# Fitting a minibinder to a bacterial nucleotidyltransferase domain

Our target is a bacterial nucleotidyltransferase domain-containing protein: MLKNKIIAQINQSLQNLNVSKVILFGSYAKGNPSRNSDIDLLVVTNDDFVFESFAQKMEVKLKIATALNPLRKYGDIDLIVHSKPMFEKFLQLDSGFKKEILGSGTLIYEANN

We start from this 63-residue minibinder: FKLLEPYKRRIREAKTLKELEEVIKEGYRAIKREAPPEDYIPALYEFHFFVDAHEYYDRKRRK

Structure prediction before any mutation:
């Protein structure tokens, strides 16, 4: 199944990074992607701080995006990156965006720490 | 947060990735410059989540 190949590649690509959780969401998580569907990922780092600048956020996001380059053979990647406190606050939101991500999302990686 | 509203509007109106990136940078700078100490972290959260949601839905709409 294409979903299982994508999950395996994500785990291989991110195994050496300091990542807390990876959630696959959207059409690939639901199992009904179209030809042009993005691979929608939320990656939670093990950082214990909120990103305070565009540069800080992009530095983290680019490191993860670069590690995920082999995944691009399956499609374009739509990457959302949270630190741990950001993700915890995100879980507390009452928003359609949060409901979409968590409602369709599959936790495909979680660190034991 | 009222200080964020001009930046949210400019984000919604941005026509290019370069323009969007610059407005996002300006928003982070405004939070650092203008937010009272008790609002700093909450404003960062609000702005982060607004930007993430905007980029996600804007991308889906274009596909």
């Amino acid at each position: 199944m294409l979903k299982n190949k994508i999950i395996a590649q994500i785990n291989q690509s991110l195994q050496n990074l300091n990542v807390s959780k990876v959630i696959l969401f959207g059409s690939y998580a639901k199992g009904n992607p179209s030809r042009n569907s993005d691979i929608d990922l939320l990656v939670v780092t093990n950082d214990d701080f909120v990103f305070e600048s565009f540069a800080q956020k992009m530095e983290v996001k680019l490191k993860i995006a670069t590690a995920l380059n082999p995944l691009r053979k399956y499609g374009d990647i739509d990457l959302i990156v949270h630190s741990k406190p950001m993700f915890e606050k995100f879980l507390q939101l009452d928003s359609g965006f949060k409901k979409e991500i968590l409602g369709s999302g599959t936790l495909i990686y979680e660190a034991n720490n | 947060f009222k200080l964020l509203e001009p930046y949210k509007r400019r984000i919604r109106e941005a026509k290019t990735l370069k323009e969007l990136e610059e407005v996002i940078k300006e928003g982070y700078r405004a939070i650092k410059r203008e937010a009272p100490p008790e609002d700093y972290i909450p404003a960062l959260y609000e702005f982060h989540f607004f930007v993430d949601a905007h980029e996600y839905y804007d991308r889906k709409r274009r596909k």

The site mixes hydrophobic and charged surfaces. The binder's second helix rests on target Phe54. Its third helix runs from target Val50 and Glu52, past a patch formed by Met86, Lys89, Phe90 and Leu93, to Phe97 and an acidic cluster around Asp38.

All the structures here are models, and it is computation, rather than experiment, that judges whether a change strengthens binding, weakens it or leaves it alone. In each round, a script makes substitutions in the best design so far, which we call the incumbent.

## The third helix and its hydrophobic footing

We begin with p.Lys2Pro and p.Tyr45Leu, which rank higher and are both carried forward. Binder position 2 has no lasting contact before or after. Leu45 keeps the tyrosine's contacts with target Val50, Met86 and Lys89 but gives up Pro85, while binder Ile41 settles against Val50. The smaller side chain may fit more easily, though we cannot divide the credit.

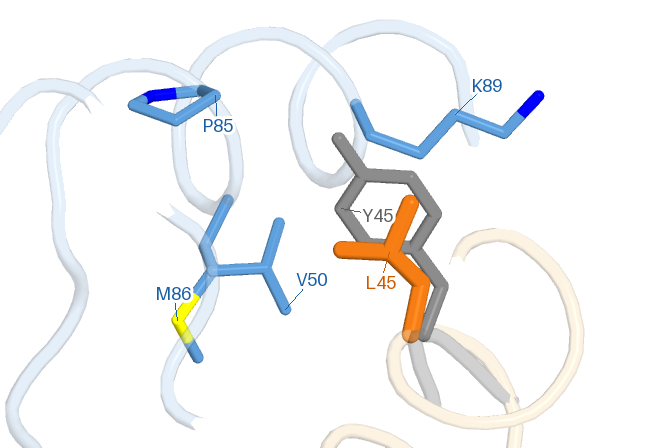
Here is p.Tyr45Leu, with the old side chain gray, the new one orange, and target Val50, Pro85, Met86 and Lys89 blue. In every panel, a dashed line is a polar contact in that particular model; the text counts only contacts that most of the models share.

Round two, p.Leu45Phe with p.Ala53Ser, ranks about level, so the incumbent stays. The new ring reaches target Pro85 again, and serine touches target Phe97 as alanine does. However, binder Ile41 leaves target Val50, and binder His48 loses its hydrogen bond to the backbone of target Phe51. Gains and losses may cancel.

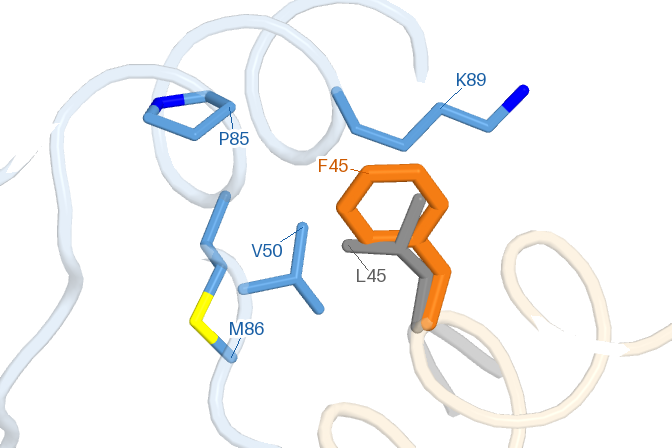
We see p.Leu45Phe beside target Val50, Pro85, Met86 and Lys89.

Next, p.Leu44Val and p.Tyr56Ile prove inferior by the score. Valine only grazes target Val50 and Glu52, where leucine sits snugly. Ile56 still meets target Phe25 and Phe97, but has no hydroxyl to hydrogen-bond with Glu100. Either loss could be responsible.

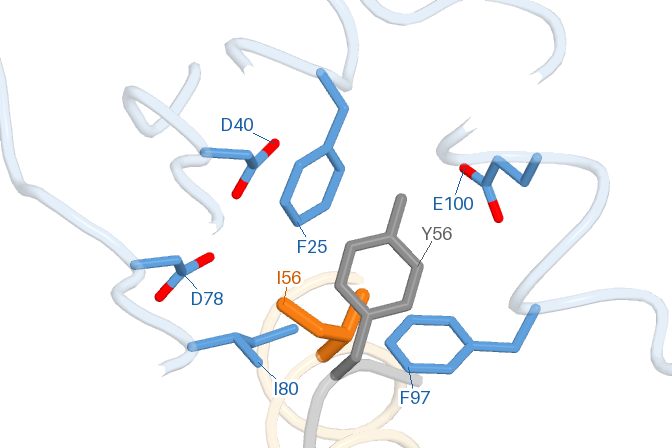
Target Phe25, Asp78, Ile80, Phe97 and Glu100 appear around p.Tyr56Ile.

On its own, p.Phe49Trp ranks lower. Binder Phe49 lies against target His82, Lys89, Phe90 and Leu93, and tryptophan keeps all but His82. The larger ring probably fits this patch less well, and new salt bridges elsewhere do not make up for it.

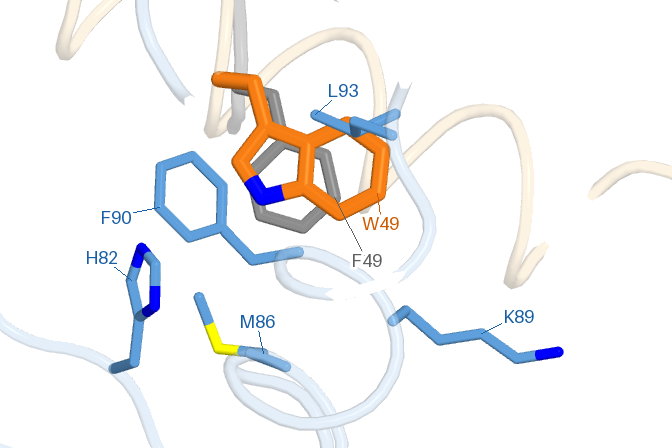
This is p.Phe49Trp among target His82, Met86, Lys89, Phe90 and Leu93.

Combine p.Tyr40Arg with p.Phe49Trp, and the design is again inferior by the score. Arg40 forms a salt bridge with target Glu52 in place of tyrosine's hydrogen bond and packing, while Trp49 now reaches only target Leu93 and Ser95. Since tryptophan is already a liability alone, the arginine's effect remains unclear.

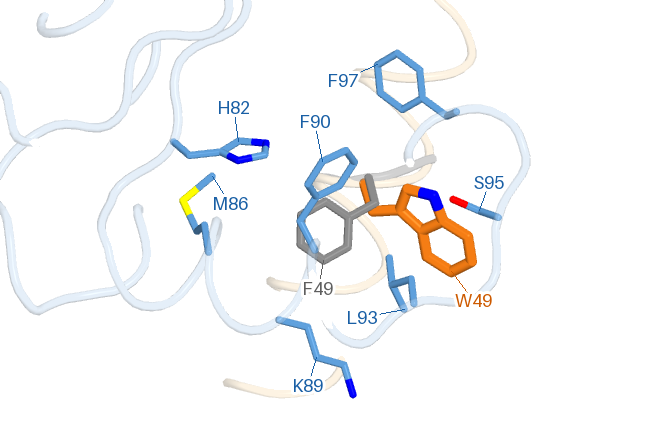
Here p.Phe49Trp is drawn with target residues including Phe90, Leu93 and Ser95.

Round six makes p.Ile41Val, and the ranking hardly moves, so we keep isoleucine. One carbon shorter, valine merely brushes target Val50, which suggests that this particular contact contributes little.

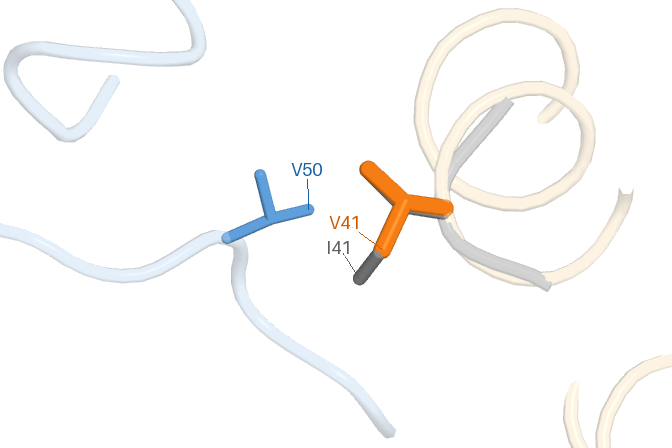
The substitution p.Ile41Val is shown next to target Val50.

With p.Phe49Lys and p.Asp52Met, the design ranks far lower. The model cannot place it reliably, so we have no new contacts to read. In the incumbent, Phe49 covers the target's Phe90 patch and Asp52 forms a salt bridge with target Lys57. Adding a charge at a greasy surface while removing a paired one plausibly undermines both.

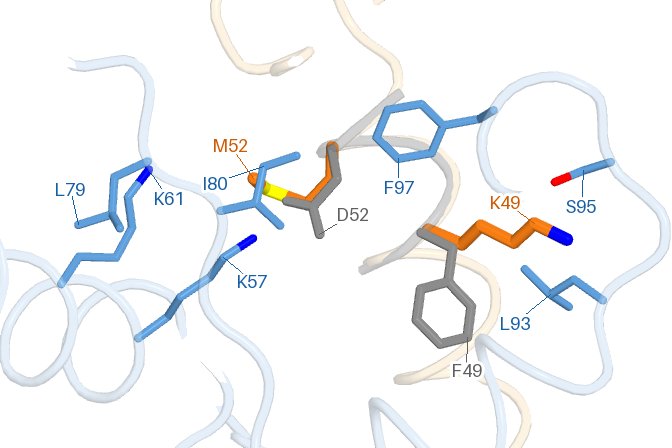
The variant with p.Phe49Lys and p.Asp52Met is laid onto the incumbent's pose, near target Lys57, Ile80, Leu93 and Phe97.

The pair p.Phe49Leu and p.Lys60Asp is comparable by the score and is not adopted. Leucine retains target His82, Lys89, Phe90 and Leu93, so the patch apparently does not require an aromatic ring. Binder position 60 has no stable partner in either model.

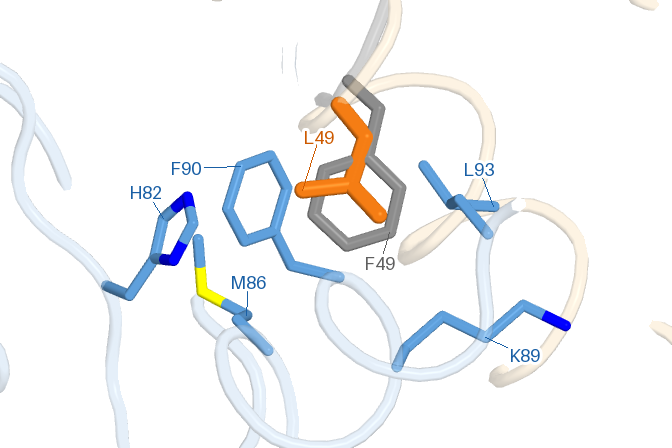
We see p.Phe49Leu facing target His82, Met86, Lys89, Phe90 and Leu93.

## The target's Val50–Phe54 stretch and neighbouring patch

Round nine brings p.Glu21Gly and p.Lys32Arg, which rank about the same, leaving the incumbent in place. Glycine forfeits the glutamate's contact with target Phe54, and arginine, like lysine, only skims target Glu52 and Ser53. That glutamate contact looks dispensable.

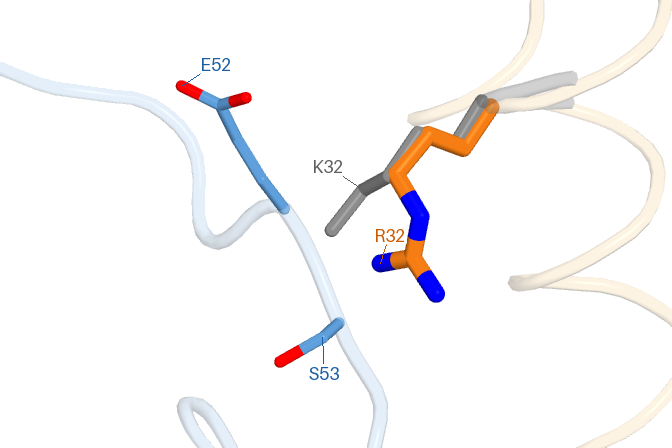
Target Glu52 and Ser53 are drawn beside p.Lys32Arg.

Together, p.Leu45Val and p.Phe49Leu rank lower. Leu49 again preserves the phenylalanine's partners, but Val45 no longer reaches target Met86, and binder Ile41 comes off target Val50. Because Leu49 is tolerated in round eight, suspicion falls on valine, which is shorter than leucine and less at home in a helix.

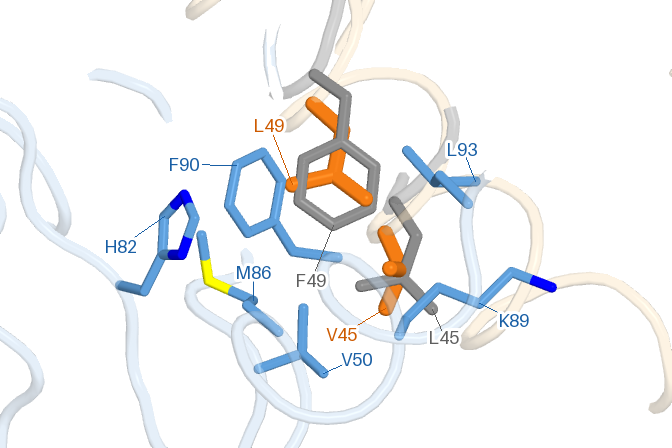
Here are p.Phe49Leu and p.Leu45Val with target Val50, His82, Met86, Lys89, Phe90 and Leu93.

Now take p.Glu21Met and p.Phe49Met: this design is superior by the score and becomes the incumbent. Met21 meets target Phe54, as glutamate does, but without a charge. Met49 keeps the ring's partners and adds target Met86, perhaps because a flexible chain moulds to the patch. Meanwhile, binder Asp52 gains contact with target Ile80 and a hydrogen bond to His82, and binder Lys60 pairs with target Asp38. Either methionine could be behind the improvement.

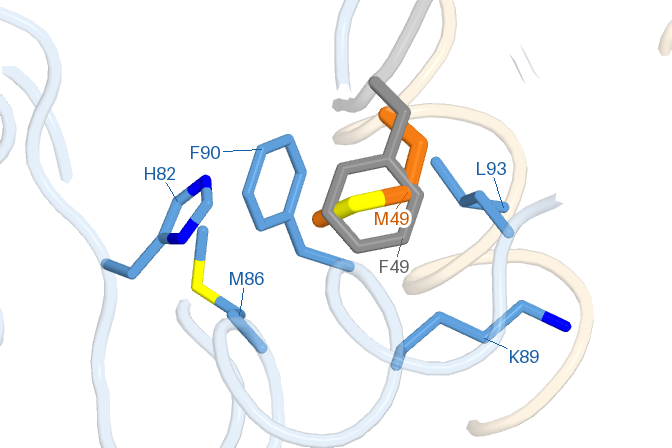
This view shows p.Phe49Met with target His82, Met86, Lys89, Phe90 and Leu93.

With p.Ile41Val and p.Leu44Phe, we rank lower. Phe44 keeps target Glu52 but loses Val50, which Val41 scarcely reaches. Binder Tyr40 also loses its hold on target Glu52, although binder Lys32 picks up a salt bridge there. As Val41 alone is neutral in round six, the bulky ring is the likelier cause.

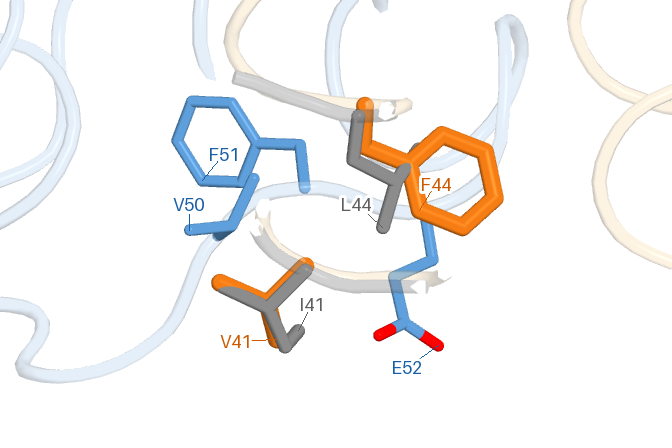
Both p.Leu44Phe and p.Ile41Val appear with target Val50, Phe51 and Glu52.

## The binder's ends and the centre of the interface

The single substitution p.Phe1Met ranks higher and is carried forward. Neither side chain makes a persistent contact with the target, so the contacts do not explain this result.

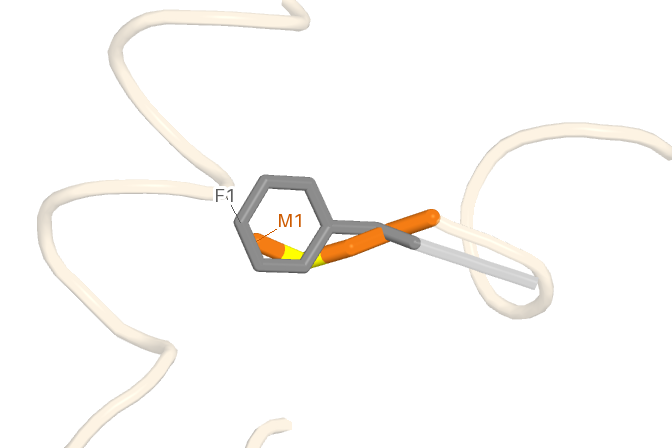
Here is p.Phe1Met, with no target residue near enough to draw.

Round fourteen, p.Tyr28Phe with p.Met49Ile, is inferior by the score. Phe28 retains target Ser53 and Phe54, whereas Ile49 loses target His82 and Met86. That points toward the shorter, branched isoleucine, though the missing hydroxyl at binder position 28 may also matter.

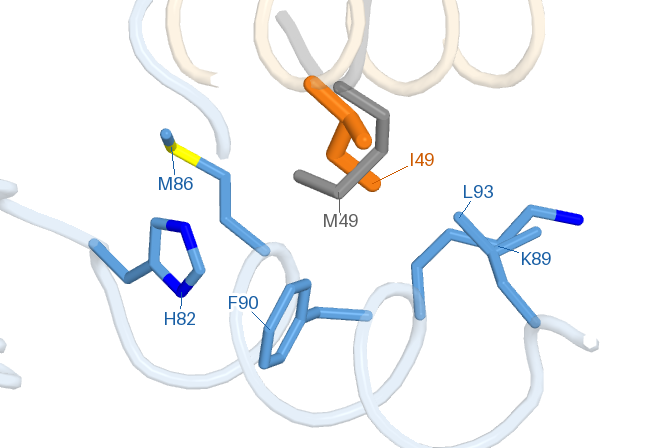
Target His82, Met86, Lys89, Phe90 and Leu93 frame p.Met49Ile.

Then come p.Leu45Met and p.Tyr56Met, which rank far lower. Met45 trades target Met86 for Pro85. Binder Tyr56 spans target Phe25, Asp78, Phe97 and Glu100, hydrogen-bonding to the last, but methionine holds only Phe97. Binder Asp52 and Ala53 also slip off that ring. Losing the tyrosine probably costs much, but this pair does not isolate it.

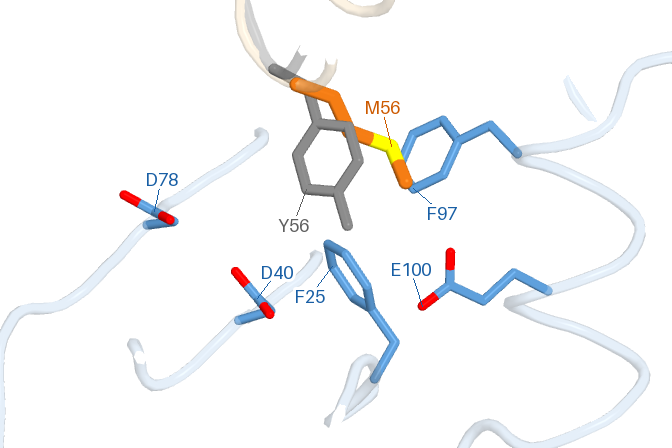
We see p.Tyr56Met with target Phe25, Asp40, Asp78, Phe97 and Glu100.

A design carrying p.Ile41Val and p.Leu45Asp ranks lower. Val41 again only brushes target Val50. Asp45 stays by target Lys89 but abandons Val50 and Met86, and binder Met49 loses target Met86 and Lys89. Despite the nearby lysine, this spot seems to prefer hydrocarbon to a negative charge.

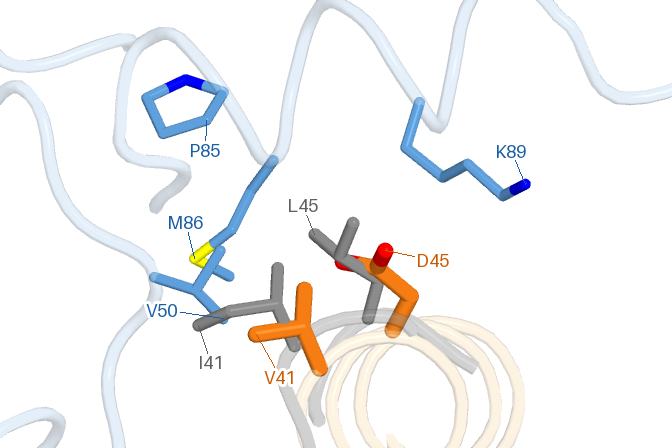
Here p.Leu45Asp and p.Ile41Val are shown with target Val50, Pro85, Met86 and Lys89.

The combination of p.His48Ser and p.Lys63Arg is inferior by the score. Arginine preserves lysine's salt bridges with target Asp38 and Asp76. Binder His48 nestles against target Phe51, Lys57 and Met86, hydrogen-bonding to the Phe51 backbone and to Lys57, whereas serine has just a glancing contact with Met86. Losing the histidine is thus the likelier explanation.

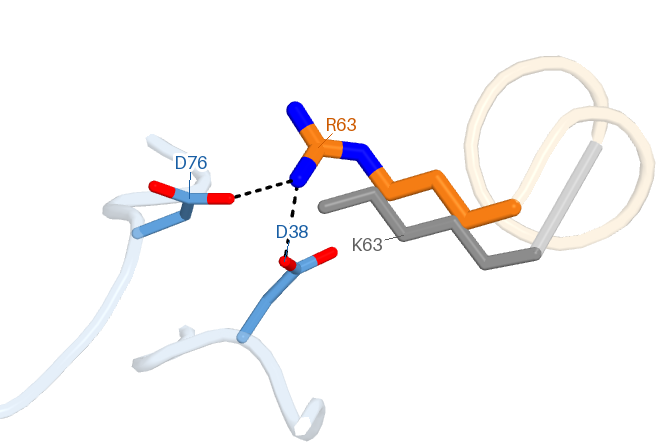
The substitution p.Lys63Arg is drawn with target Asp38 and Asp76.

## The interface as a whole

Our best design carries p.Phe1Met, p.Lys2Pro, p.Glu21Met, p.Tyr45Leu and p.Phe49Met. It ranks far higher than the start, and its interface is predicted with confidence.

Its sequence is: MPLLEPYKRRIREAKTLKELMEVIKEGYRAIKREAPPEDYIPALLEFHMFVDAHEYYDRKRRK

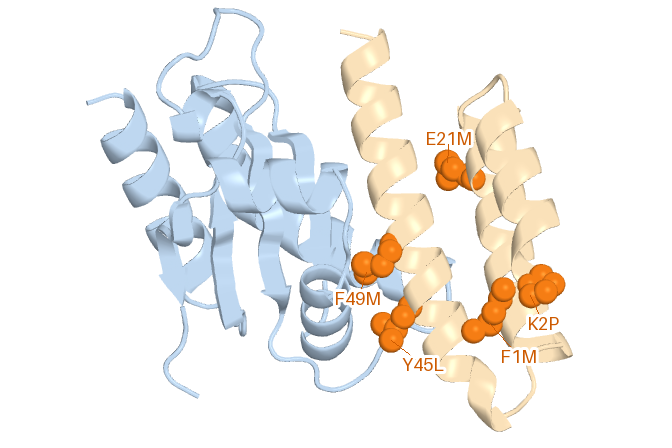
The final complex shows the target in pale blue and the binder in pale orange, with side chains that differ from the start as orange spheres.

So what does this target want? The predictions favor a third helix with medium-sized hydrophobic side chains: Leu44 and Leu45 against target Val50, and Met49 across the Met86–Phe90 patch, where phenylalanine and leucine also appear workable. On the second helix, Met21, Ile24, Lys25 and Tyr28 cover target Phe54.

They also favor keeping polar groups that have specific partners, though the evidence comes from paired substitutions. Binder Tyr40 hydrogen-bonds to target Glu52, and binder His48 to the target's Phe51 backbone. Binder Asp52 pairs with target Lys57, while binder Tyr56 offers a ring to target Phe25 and Phe97 and a hydroxyl to Glu100. In the final model, the binder's basic Arg59, Lys60 and Lys63 meet the acidic cluster.

The clearest thing to avoid is tryptophan at binder position 49. With less certainty, the predictions also disfavor isoleucine or lysine there, valine or phenylalanine at 44, valine or aspartate at 45, and replacements that strip positions 48, 52 or 56 of their polar contacts.